Target, a GTP-binding protein from Cyanophyceae: MQTLSKKICLVGDYAVGKTSLIRRFVDRQFSDRYLSTIGVKISRKIVPVPLPDPSLDRASERPEPMELQLLIWDVEGQTKFQRIAPSYLQGSSGAIVVADATRPDTVSHLRDHANLVRSVSPTSVVILAINKVDLMDESHKHHLQLQVETLLAGVTYSLYWTSAKSGSNVDEIFSELALSMVQPAISRGR

Starting design, a 63-residue minibinder: SIKVIIFTFIAKLLSGLPIEGRKEVVSKLRFIIENGLAETEEQRKLVRDQIEFEDIQLEVLEN

Structure prediction before any mutation:
């Protein structure tokens, strides 16, 4: 059985819940590595990857199972993302850019953070998360949705509304990221 | 904080090295630990953290 390792980074303002999303997704499954003098926490999780479509006319062959080891990087406790982002993102295949639904200023920064990721790592898959949706009522969410629509006008990013507390969209956002990172590698175009 | 600035600078320097150069740096860091050249607990933790960071980064870059 073959296992690929792919690095992904969580990016976002202080205290938006990056660590909580990772803990919710990784659960208690594996040991984390906290490099406290560097301020980075690295978690590992092996995820199965659905194989590409069987559009071969004779799709009688059993596809080989594929497992992807996600190396999930989090800048723990740091307040200044912009100073370390280029070296932090080196080798990354994907990123989740996270904002806090209860703090609209963090939502307004999503585009800048995503642009920084794209500028340093142009081939990385970027997905946006607006976290802590469990703390919002419908009126608040409606206003925030309008802000997001204005902010992202003219750009295309996948966006999820997540909650580490309830688990809403946590597995889904990591699964979409994993699949997106692997699809270019499995496409028959090389 | 000053620790973040220092680590950012070191990480930037190492990111400019080819894979073999990074492996050589890791080997020297291991020598430092193995021979007791990091005299304080703080120094030892810094060196061990840097070794582990580079080991994982090499895993990513060689994969």

The site spans several target strands, which present hydrophobic L35, I42 and W73 alongside positively charged K7, R33 and R44. Loops carrying S36, T37, I38, Q90 and G91 border this surface, as does a target helix. The starting binder engages the site mostly through its helix 3, with a little contact from helix 1. All structures and outcomes described here come from computation, not from experiment.

Q: In trial 1, what is the impact of K3Y/F7A/N63Q on the predicted binding strength of this binder?

A: Predicted binding strength increases, and this variant becomes the best design so far. At the binder's tail, N63 lies against target S5 and hydrogen-bonds to its backbone, whereas the longer Q63 gives up that bond and rests on L4 and S5. Binder E59 also gains a hydrogen bond to S5. In helix 1, F7A removes a contact with target I38, and position 3 has no lasting target contact as either residue. The changes arrive together, so this trial cannot credit any one of them.

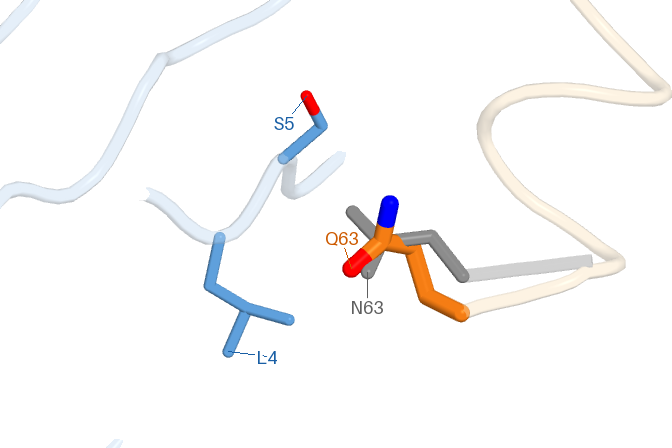
N63Q beside target L4 and S5, with the old side chain in gray, the new one in orange and target residues in blue. Here and below, any dashes link polar atoms that lie close in one sampled model; the description keeps to bonds found in a majority of the models.

Q: In trial 2, does Q57D reduce how well the binder is predicted to hold onto the target?

A: Yes, the predicted hold is greatly reduced. Binder Q57, in helix 3, lies against target W73 and hydrogen-bonds to K7 and the backbone of Q90. The variant cannot be placed reliably on the target. Aspartate might seem a good partner for K7, but it is shorter and lacks glutamine's donor group, so it probably cannot bridge the same partners.

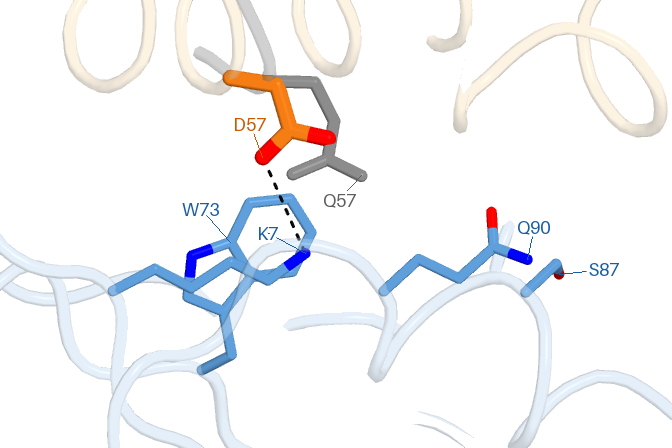
Q57D with target K7, W73, S87 and Q90.

Q: Would swapping the best design so far for the E59S variant of trial 3 improve predicted binding?

A: No, it is a predicted setback. From helix 3, binder E59 forms a salt bridge with target R44 and hydrogen-bonds to S5 and Q69. Serine keeps none of this, presumably because it has neither the reach nor the charge. Binder Q63 also leaves target L4, and a new contact between binder L46 and target T37 does not make up the difference.

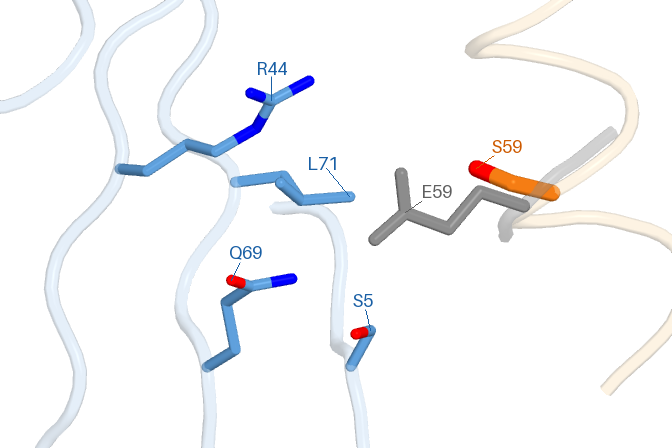
E59S with target S5, R44, Q69 and L71.

Q: Is R22Y/D49N/I56T, in trial 4, predicted to be a gain-of-affinity combination?

A: No, it sharply reduces predicted affinity, and no trustworthy bound structure emerges. In the best design so far, R22 in binder helix 2 hydrogen-bonds to target Q90. In helix 3, I56 sits on target I42 and W73, while D49 hydrogen-bonds to the backbone of target S36 and T37 and to the T37 side chain. Losing a charge or shrinking a hydrophobic side chain could upset any of these, and the blame cannot be divided.

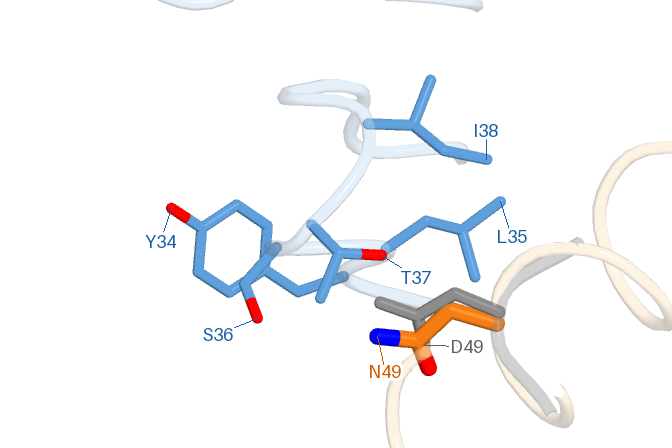
D49N, with the variant laid onto the earlier design's pose, beside target Y34 through I38.

Q: In trial 5, does D49I do anything to modelled binding at all?

A: Yes, it weakens modelled binding severely, leaving the binder's position uncertain. A carboxylate like that of binder D49 is well suited to accepting hydrogen bonds from the target loop at S36 and T37. Isoleucine could in principle contact nearby L35 and I38, as D49 does, but would probably leave the loop's polar groups without a partner.

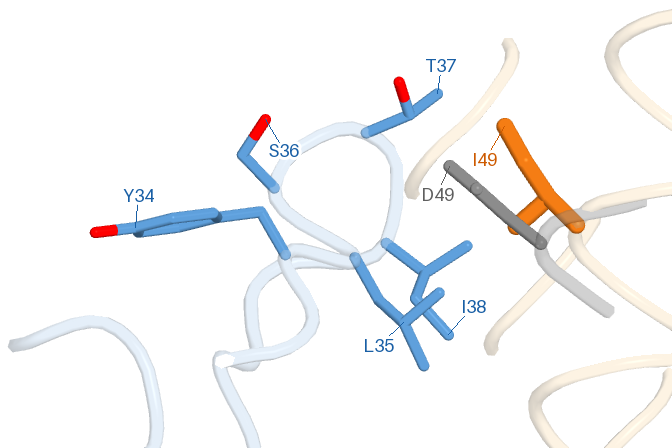
D49I with target Y34, L35, S36, T37 and I38.

Q: Is F53M, in trial 6, expected to increase the affinity of the binder for the target?

A: No; a decrease is expected. Binder F53, in helix 3, nestles among target L35, I38, W73 and S87. Methionine retains the hydrophobic partners but loses S87, and binder V60 loses target G91. A flexible chain seems to fill this space less well than a broad, rigid ring.

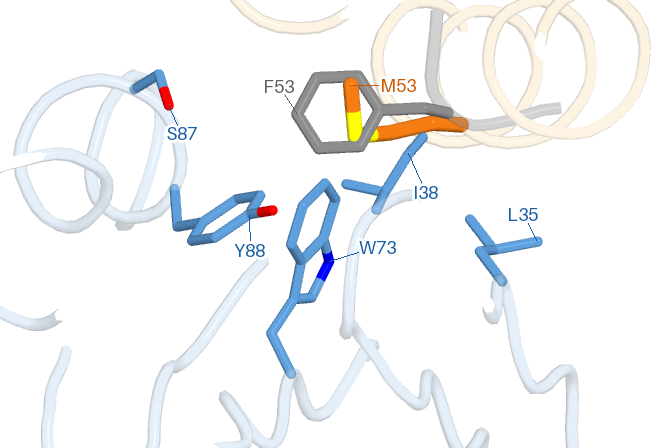
F53M with target L35, I38, W73, S87 and Y88.

Q: In trial 7, what is the impact of F53K on predicted binding strength?

A: Predicted binding strength decreases. Lysine still lies along target I38 and W73 but gives up L35 and S87. Binder V60 again loses target G91, although binder I56 picks up target L71. As with methionine, the missing ring is a likely cause, and a charge may be unwelcome in such hydrophobic surroundings.

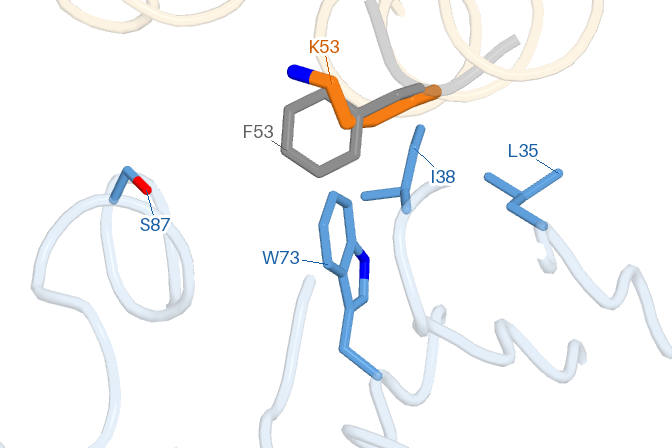
F53K with target L35, I38, W73 and S87.

Q: In trial 8, does V60L loosen the binder's predicted hold on the target?

A: Yes, the predicted hold is reduced. Binder V60, near the end of helix 3, fits against target K7 and G91. The variant yields no dependable arrangement, so its contacts are unknown. Packing against glycine means approaching the backbone closely, which may leave too little room for the longer leucine.

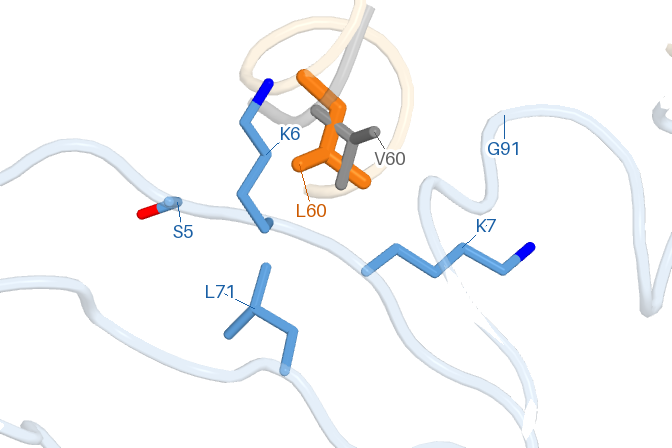
V60L with target S5, K6, K7, L71 and G91.

Q: Would swapping the best design so far for the K45E/I56Y/Q63N variant of trial 9 improve predicted binding?

A: No, it is a major predicted setback, with no reliable model of the complex. K45E reverses the charge of a helix 3 residue that hydrogen-bonds to target S36 and touches T37. I56Y puts a large ring where isoleucine fits against target I42 and W73, and Q63N shortens the tail residue that meets L4 and S5. Crowding at binder position 56 is plausible, but the trial does not isolate it.

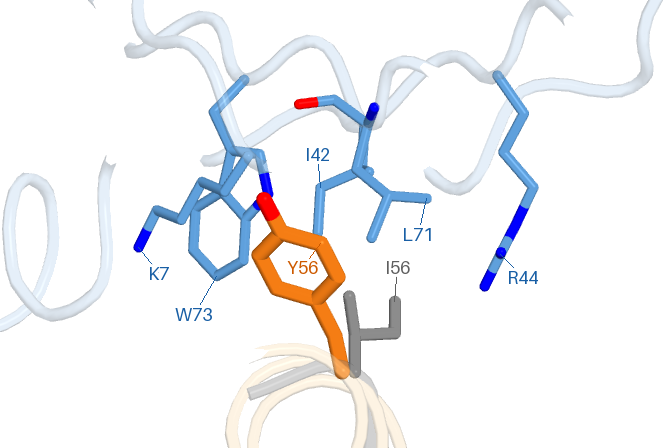
I56Y, with the variant laid onto the earlier design's pose, beside target K7, I42, R44, L71 and W73.

Q: Is D49S, in trial 10, predicted to be a gain-of-affinity substitution?

A: No, predicted affinity falls steeply, and the binder cannot be placed with confidence. Serine can form hydrogen bonds, but it is shorter than aspartate and uncharged. Together with D49I, this suggests that the target loop at S36 and T37 calls for aspartate's shape and charge, and that polarity alone is not enough.

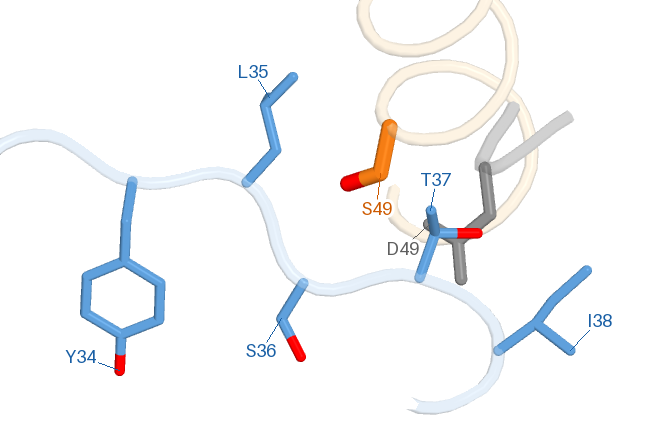
D49S with target Y34, L35, S36, T37 and I38.

Q: In trial 11, does E52K do anything to modelled binding at all?

A: Yes, it weakens modelled binding. Binder E52, in helix 3, forms a salt bridge with target R33 and leans on L35. Lysine keeps the L35 contact but brings a positive charge close to R33, probably turning attraction into repulsion. Binder Q63 also loses touch with target L4.

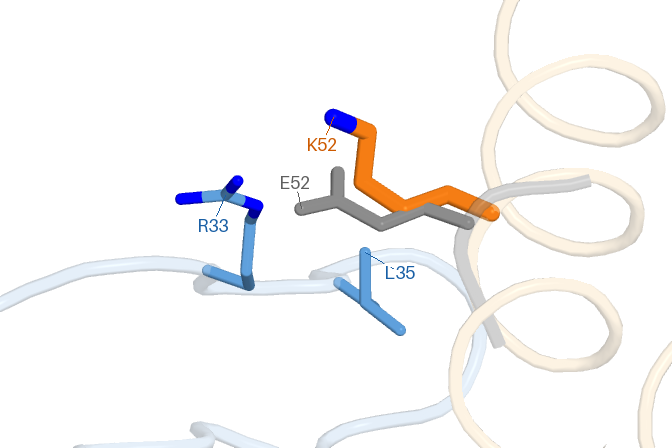
E52K with target R33 and L35.

Q: Is K45L, in trial 12, expected to increase affinity for the target?

A: No; essentially no change is expected, and the trial 1 variant remains the best design so far. Leucine preserves the contact that binder K45 makes with target T37 but drops the hydrogen bond to S36. That bond apparently adds little, or leucine's packing compensates for it.

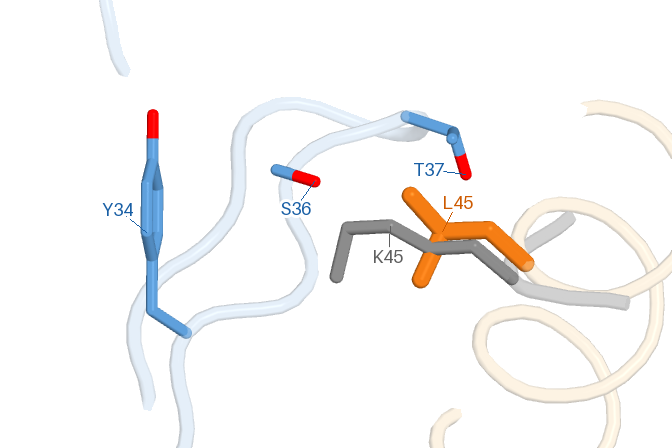
K45L with target Y34, S36 and T37.

Q: In trial 13, what is the impact of A11L on predicted binding strength?

A: Predicted binding strength increases greatly, and the change is carried forward. Binder A11, in helix 1, has no persistent target contact, whereas leucine reaches I38 in the target loop and I84 and S87 in the target helix. It probably fills a hydrophobic gap between them. Its neighbors engage too: binder A7 meets target T37, K12 hydrogen-bonds to the backbone of target R83, and S15 hydrogen-bonds to target S87.

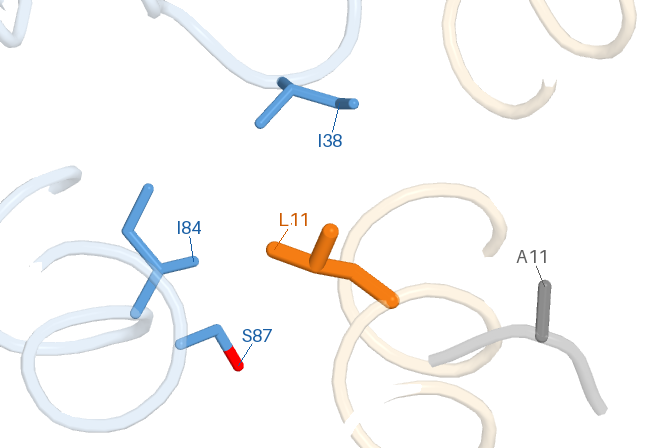
A11L, with the old binder laid onto the new pose, beside target I38, I84 and S87.

Q: In trial 14, does V4W/K12N/F53H reduce how well the binder is predicted to hold on?

A: Yes, the predicted hold is much reduced. In helix 1, V4 only grazes target T37 and K80, and tryptophan finds no stable contact in its place. K12N loses the bond to the target R83 backbone. Binder H53 keeps the packing on target L35, I38 and W73 and even adds a hydrogen bond to W73. Meanwhile binder A7 loses target T37, and L11 loses target I38 and I84. Helix 1 appears to be unseated, though no single change can be blamed.

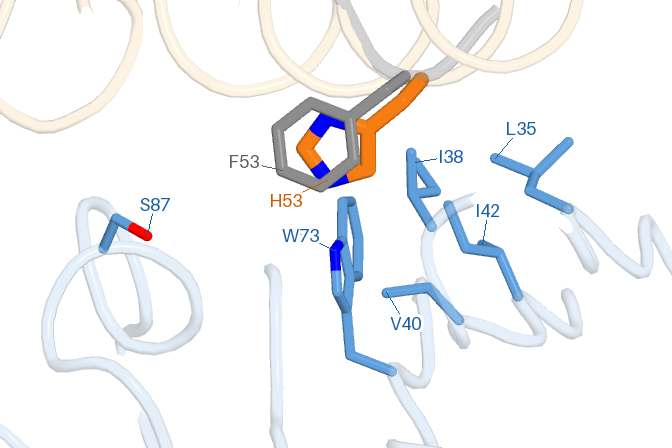
F53H with target L35, I38, V40, I42, W73 and S87.

Q: Would swapping the best design so far for the A7F variant of trial 15 improve predicted binding?

A: No, it is a large predicted setback. Binder A7 rests on target T37, but the restored phenylalanine has no consistent target contact, and binder L11 loses target I38, I84 and S87. Although F7 touches I38 in the starting design, with L11 present its bulk seems to keep helix 1 from settling onto the target.

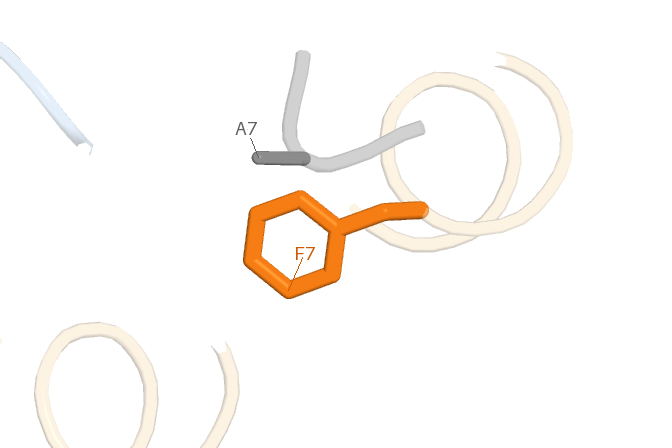
A7F, with the old binder laid onto the new pose.

Q: Is T8E, in trial 16, predicted to be a gain-of-affinity substitution?

A: Yes, predicted affinity improves, and this becomes the best design so far. Binder T8, in helix 1, only brushes target I84. Glutamate forms salt bridges with target K80 and R83 and lies against R83 and I84. Its extra length and negative charge appear to suit this positively charged face of the target helix.

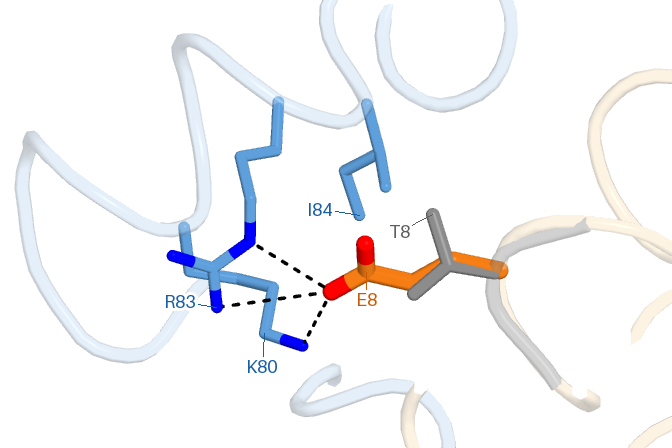
T8E with target K80, R83 and I84.

Q: In trial 17, does S15T do anything to modelled binding at all?

A: Yes, it weakens modelled binding drastically. Binder S15, in helix 1, sits against target S87 and hydrogen-bonds to it, while its backbone bonds to target Q90. Threonine hardly meets S87. Binder A7 loses target T37, E8 its salt bridge to target K80, and L11 its contact with target I38. Contacts gained by binder K45 with S36 and by D49 with I38 do not compensate. The added methyl group may be too much for a close fit.

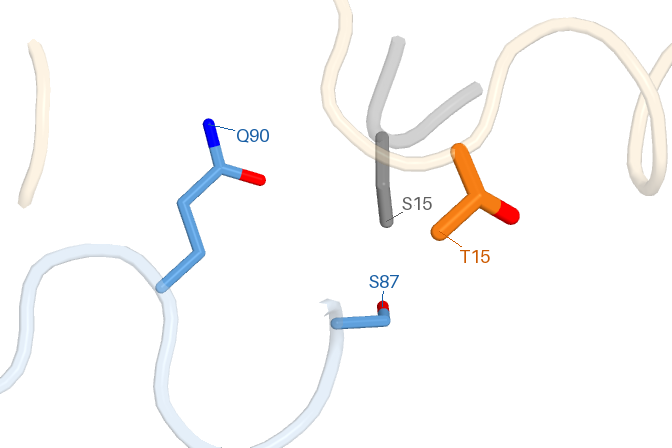
S15T with target S87 and Q90.

Q: Is S15N, in trial 18, expected to increase affinity for the target?

A: No; a large decrease is expected. Asparagine only skims target P86 and S87, and the hydrogen bonds to S87 and Q90 are gone. Both threonine and asparagine can form hydrogen bonds, so serine's small size is probably what sets it apart here.

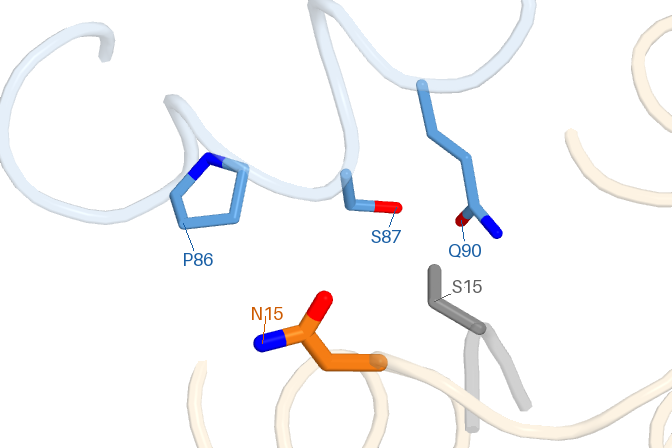
S15N with target P86, S87 and Q90.

The best design overall comes from trial 16 and carries K3Y/F7A/T8E/A11L/N63Q. It is predicted to bind far better than the starting design, and its interface is modelled with confidence.

Final sequence: SIYVIIAEFILKLLSGLPIEGRKEVVSKLRFIIENGLAETEEQRKLVRDQIEFEDIQLEVLEQ

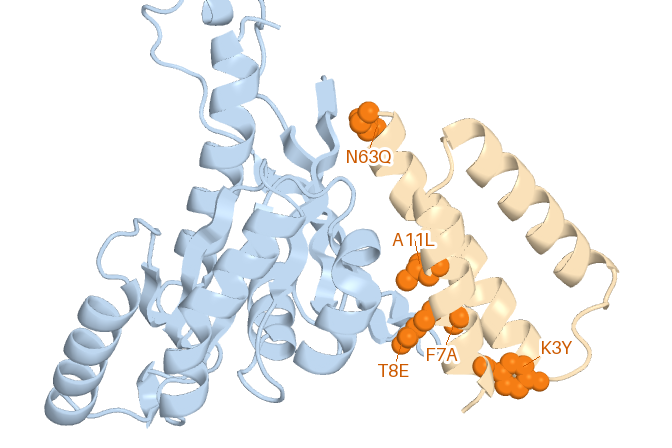
The whole final complex, with the target in pale blue, the binder in pale orange and side chains that differ from the start as orange spheres.

The predictions favor a binder whose helix 3 combines precise polar contacts with a hydrophobic center. It needs aspartate at 49 for the target's S36 and T37 loop, glutamine at 57 for K7 and Q90, and glutamates at 52 and 59 opposite R33 and R44. Phenylalanine at 53 covers target L35, I38 and W73, and compact valine suits position 60. Binder I56 adds hydrophobic contact, though it is never varied alone, while position 45 accepts lysine or leucine.

On helix 1, the predictions favor leucine at 11 to reach target I38 and I84, glutamate at 8 for K80 and R83, and small residues, alanine at 7 and serine at 15, that seem to allow a close approach. They argue against extra bulk at 7, 15 or 60, shorter side chains at 57 or 59, a positive charge at 52, a flexible chain in place of the ring at 53, and giving up the aspartate at 49.